Student: The target is a DUF3127 domain-containing protein from a Flavobacteriales bacterium: MEISGKITKIFDLKAFDSGFQLREFVVTTNEQYPQPLSMRFVNERCNILESFSEGDDVTAYCDIRGREYNGRYFVNLQAWKMEKLSQEQPTDDLLADEIPPQSNDVLLEESQEEDDLPF

The starting nanobody, numbered sequentially, is: EVQLVESGGGLVQPGGSLRLSCAASGRTFSILIMAWFRQAPGQEREFVAGIFWSDGGTLYADSVRGRFTNSRDNSKNTLYLQMNSLRAEDTAVYYCAALIFLDYGTPESPEAYLYWGQGTLVTVSS

Tutor: Every structure and binding outcome we discuss is a computational prediction, not a measurement.

Student: What does L to W at position 114 do?

Tutor: It ranks worse than the starting design, our reference. In the binder's CDR3, L114 rests against target K14, F16 and L22. Tryptophan keeps F16 and L22 and reaches F20 and R40, but leaves K14. Its bulk may unsettle the fit, since binder L102 also loses target Y69.

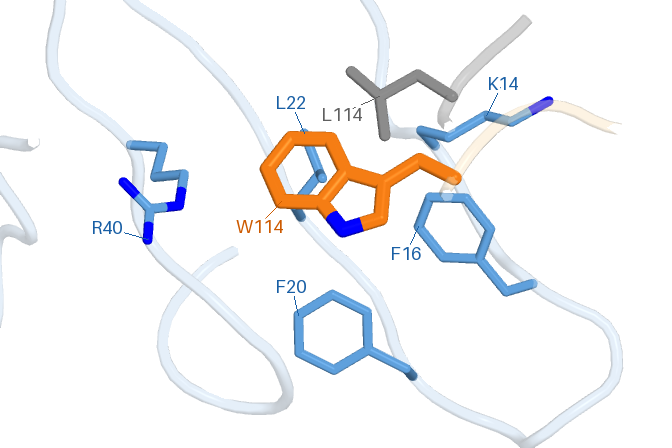
Binder L114W near target K14, F16, F20, L22 and R40, with the old side chain gray, the new orange and target residues blue. Only one of the repeated predictions is pictured each time, with dashes for its possible hydrogen bonds; the discussion ignores those that don't recur across predictions.

Student: How about L to F at position 102 with G to Y at position 105?

Tutor: The predicted effect is negative. In CDR3, phenylalanine keeps target Y69 and F74 and adds R67, but loses a backbone hydrogen bond to N76. Tyrosine preserves glycine's backbone bond to target R67. This candidate cannot separate their effects.

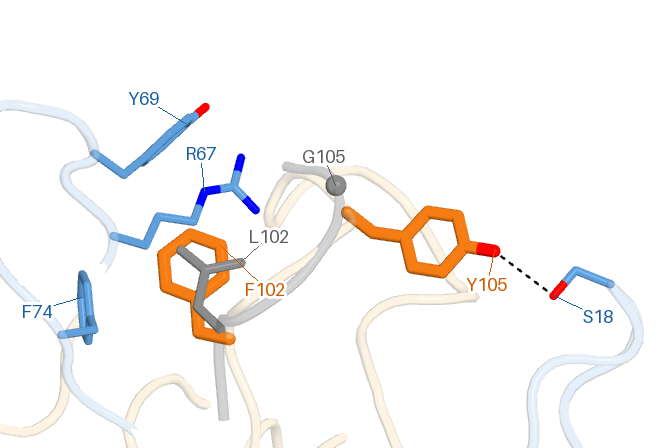
Binder L102F and G105Y with target S18, R67, Y69 and F74.

Student: And R to K at position 27 with F to W at position 101?

Tutor: That ranks far worse, with no reliable binding arrangement. In the reference, CDR1's R27 lies against target F11 and forms a salt bridge with E24, while CDR3's F101 touches target L22 and R40. Shorter lysine or bulkier tryptophan could be responsible.

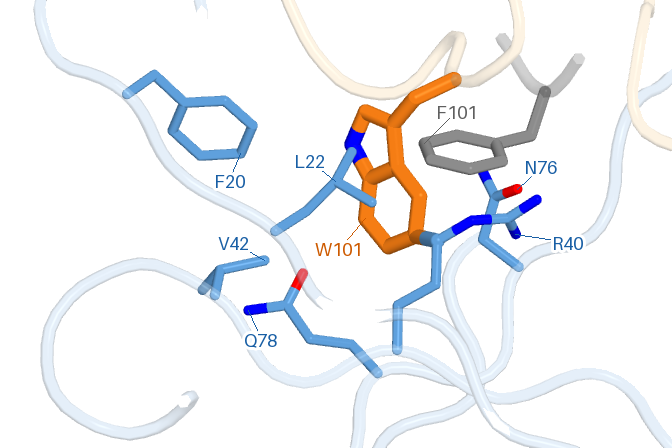
Binder F101W near target F20, L22 and R40.

Student: What about G to A at position 57 and E to D at position 108?

Tutor: The ranking hardly moves, so the reference stays. Either residue at CDR2 position 57 only grazes target R72. In CDR3, the shorter aspartate loses glutamate's hydrogen bond to target Y69, suggesting that bond is dispensable.

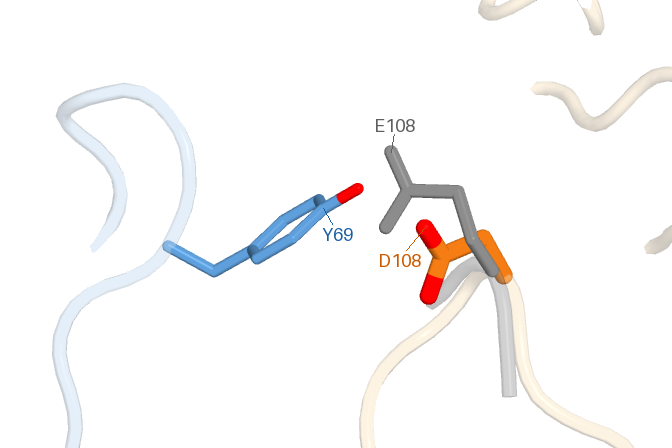
Binder E108D beside target Y69.

Student: Suppose we change P to W at position 107 and Y to F at position 115?

Tutor: Together they are predicted to be very harmful, leaving the binder's placement uncertain. In the reference CDR3, P107 sits against target Y69 and Y115 brushes K14. Proline's rigidity may shape the loop, but neither substitution is isolated.

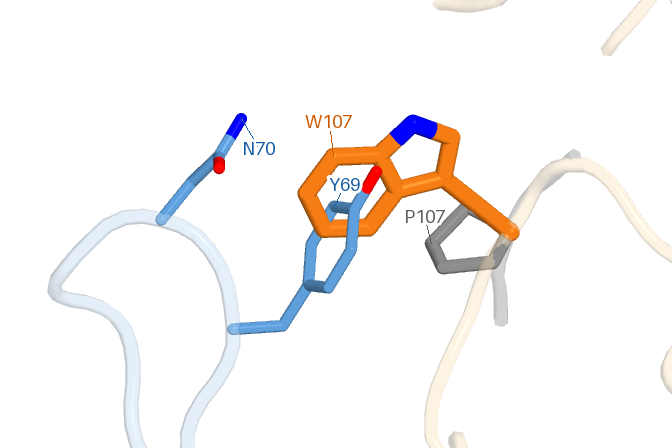
Binder P107W, laid onto the reference's pose, near target Y69 and N70.

Student: How does G to R at position 57 with L to K at position 102 fare?

Tutor: It ranks far worse, and no trustworthy pose emerges. Binder G57 is near target R72, and L102 lies against Y69 and F74. Arginine might repel R72, or lysine might suit those aromatic rings poorly.

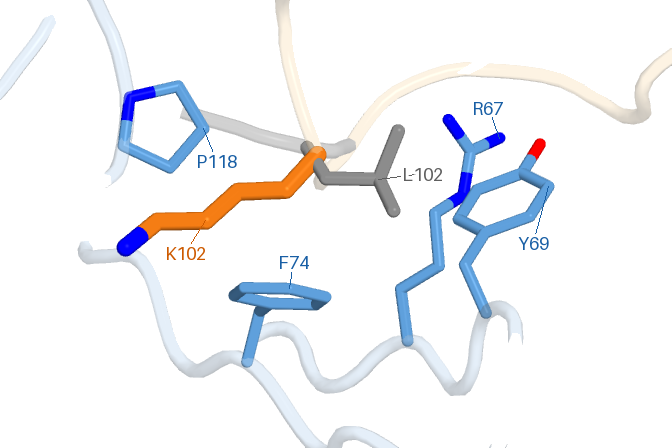
Binder L102K near target R67, Y69 and F74.

Student: What does F to Y at position 101 do?

Tutor: It is expected to enhance affinity and becomes the reference. The ring keeps target L22, trades R40 for K14 and E24, and hydrogen-bonds to E24. The added hydroxyl plausibly anchors it to that carboxylate. Nearby, binder L102 loses target Y69, and its backbone bond moves from N76 to R67.

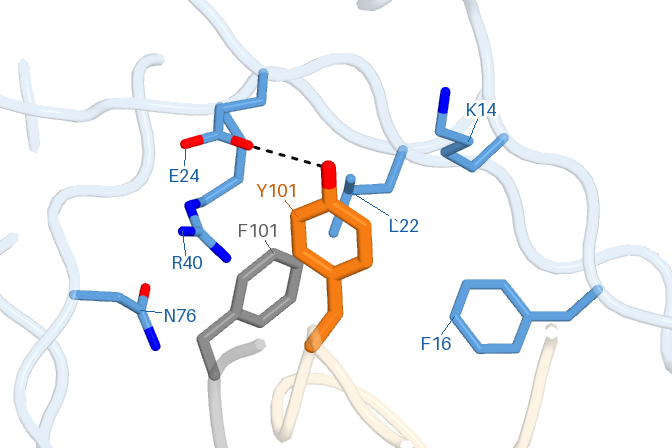
Binder F101Y among target K14, L22, E24 and R40.

Student: And L to F at position 102 by itself?

Tutor: The predicted effect is neutral, so leucine stays. Phenylalanine keeps target R67 and F74 and adds Y69, while binder I33 loses Y69, perhaps offsetting the gain.

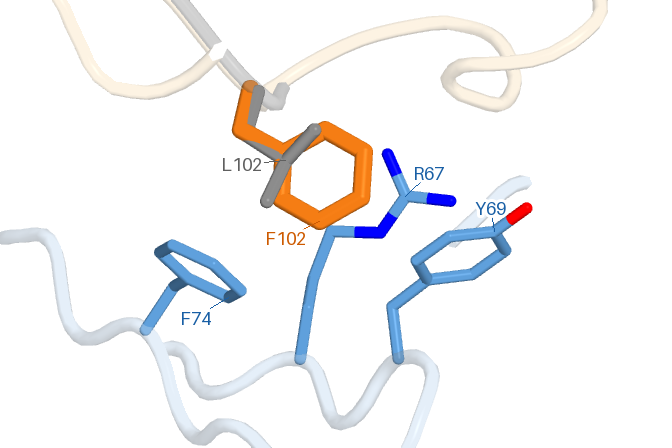
Binder L102F with target R67, Y69 and F74.

Student: What about A to L at position 112?

Tutor: This is expected to reduce affinity sharply. Both residues merely skim target F16, so the local contact explains little. Binder I33 and L59 lose target Y69, and Y101 loses K14, hinting that the larger side chain displaces CDR3.

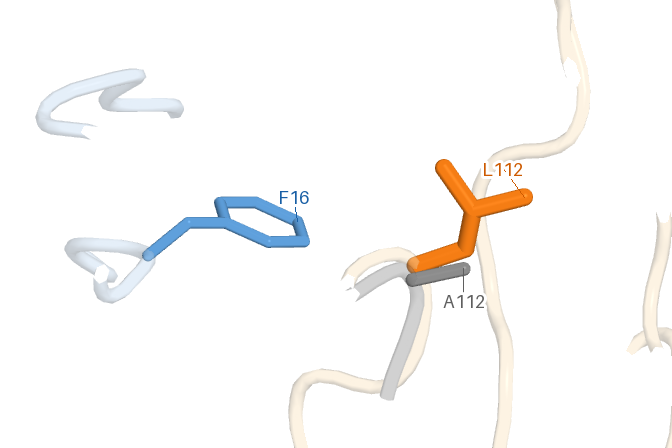
Binder A112L near target F16.

Student: How about Y to V at position 104?

Tutor: It ranks better and is carried forward. In CDR3, tyrosine touches target F16, S18 and F20 and hydrogen-bonds to S18. Valine keeps only the phenylalanines. A compact hydrophobic group may fit those rings more comfortably, though no added contact explains the gain.

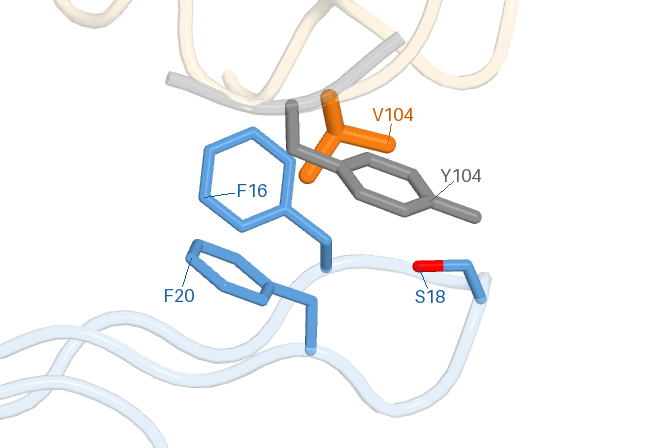
Binder Y104V with target F16, S18 and F20.

Student: What does G to Y at position 105 do alone?

Tutor: The predicted effect is strongly negative. Glycine's backbone bond to target R67 disappears, and tyrosine scarcely reaches S18 or R67. Binder Y101 also loses its bond to target E24. The loop may need glycine's small size or backbone freedom.

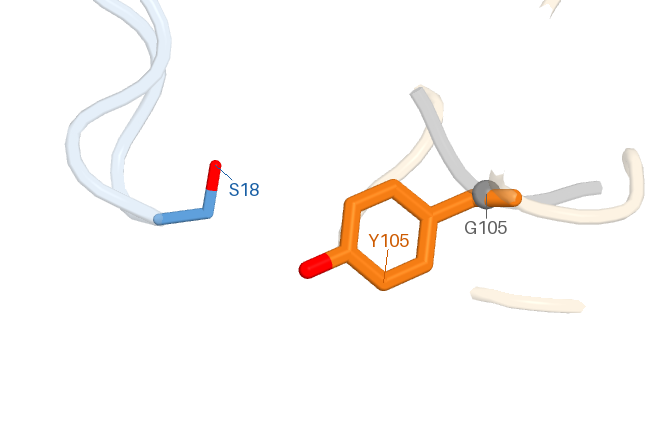
Binder G105Y near target S18.

Student: And L to F at position 102, now that V104 is present?

Tutor: It ranks about level with the reference and is not kept. The ring again adds target Y69 to R67 and F74, without evident benefit.

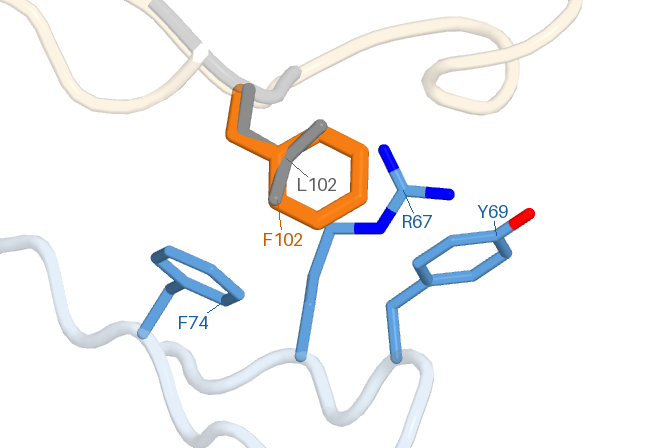
Binder L102F beside target R67, Y69 and F74.

Student: What about E to G at position 111?

Tutor: That is predicted to be harmless, though no improvement, so glutamate remains. Either residue makes only glancing contact with target F16, suggesting this CDR3 side chain contributes little.

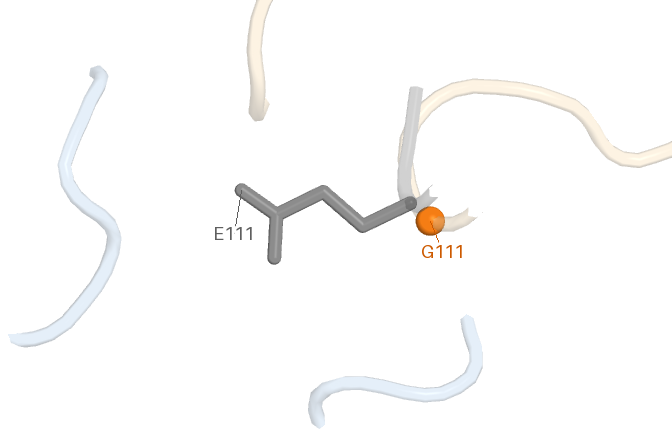
Binder E111G, with no target residue close enough to draw.

Student: Suppose we change R to F at position 27 and A to Y at position 112?

Tutor: The pair ranks far worse. Phenylalanine loses arginine's contact with target F11 and its salt bridge to E24. Tyrosine gains target F16 and S18, but enlarges a position where leucine fares badly. Either could contribute.

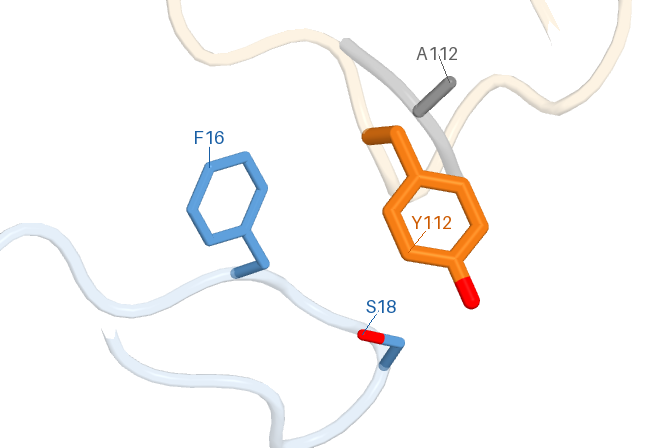
Binder A112Y with target F16 and S18.

Student: How does F to S at position 29 with L to F at position 102 fare?

Tutor: The predicted effect is positive, and both enter the reference. Binder F102 touches target R67, Y69 and F74, with a backbone bond to R67, and binder T106 gains Y69. CDR1 position 29 has no stable target contact before or after. Since F102 alone is neutral, serine may help indirectly or in combination; the contacts do not settle how.

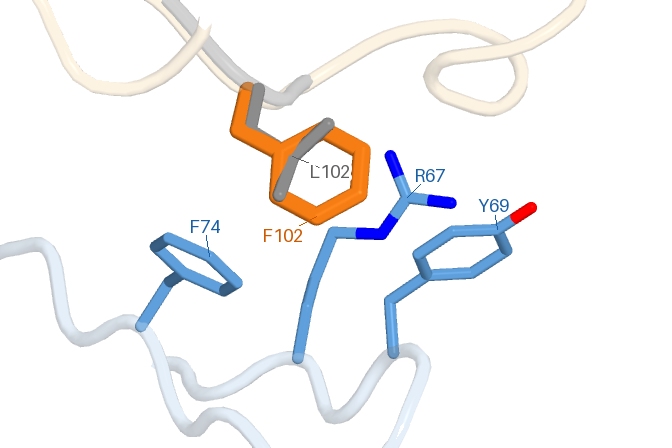
Binder L102F against target R67, Y69 and F74.

Student: And G to Y at position 105 with Y to W at position 115?

Tutor: They are expected to reduce affinity greatly. Tryptophan gains contact with target K14, and position 105 keeps its backbone bond to R67, but binder Y101 loses target K14 and E24. This resembles Y105 alone, suggesting loop distortion, though tryptophan may contribute.

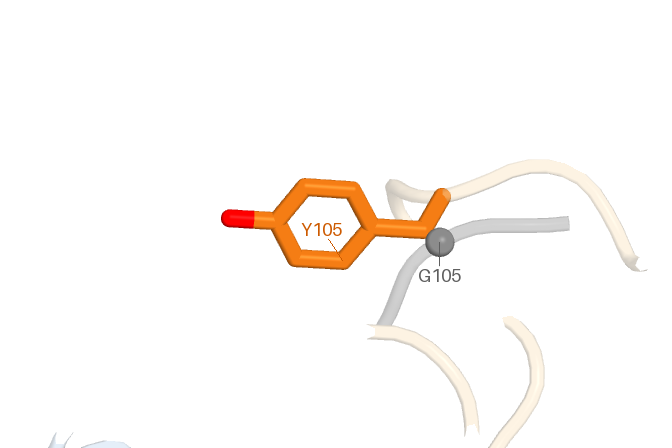
Binder G105Y, with no target residue near enough to show.

Student: What does D to V at position 103 do?

Tutor: The ranking is essentially unchanged, so aspartate stays. This CDR3 residue touches target F20 and forms a salt bridge with R40. Valine keeps F20 and swaps R40 for F16, so hydrophobic contact may compensate for the lost charge pair.

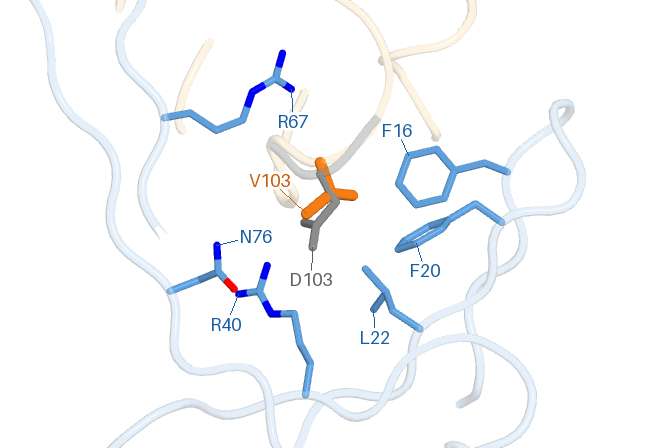
Binder D103V near target F16, F20 and R40.

Student: Which design is best overall?

Tutor: The one combining S29, Y101, F102 and V104. It ranks far better than the start, with a confidently predicted interface: EVQLVESGGGLVQPGGSLRLSCAASGRTSSILIMAWFRQAPGQEREFVAGIFWSDGGTLYADSVRGRFTNSRDNSKNTLYLQMNSLRAEDTAVYYCAALIYFDVGTPESPEAYLYWGQGTLVTVSS

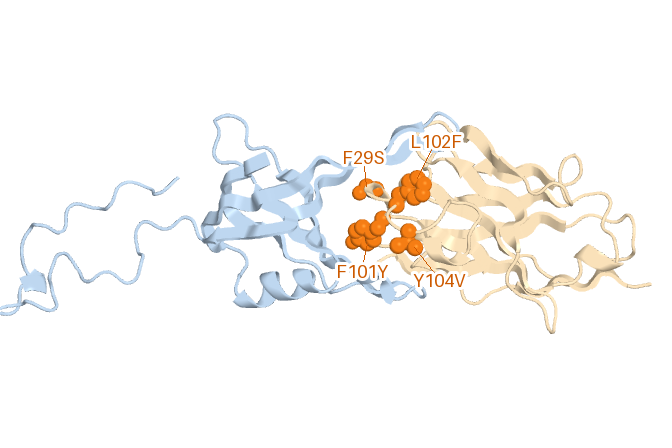
The final complex, target pale blue and binder pale orange, with side chains differing from the start as orange spheres.

Student: So what does this target want from a binder?

Tutor: The predictions favor a CDR3 that covers the target's exposed strand residues. At binder position 101, tyrosine offers a ring for target L22 and a hydroxyl for E24. Position 102 accepts leucine or phenylalanine against target R67 and F74, and compact, hydrophobic V104 suits target F16 and F20. Binder G105 bonds through its backbone to target R67, while L114 covers K14 and F16.

Outside CDR3, the favored design retains R27 paired with target E24, D55 with R72, and F52 against Y69 and F74, although none is changed alone. Binder positions 103 and 111, and apparently 108, are more forgiving.

The predictions disfavor extra bulk at binder positions 105, 112 and 114. From paired substitutions only, they also caution against replacing R27 or P107, or introducing W101, K102 or R57.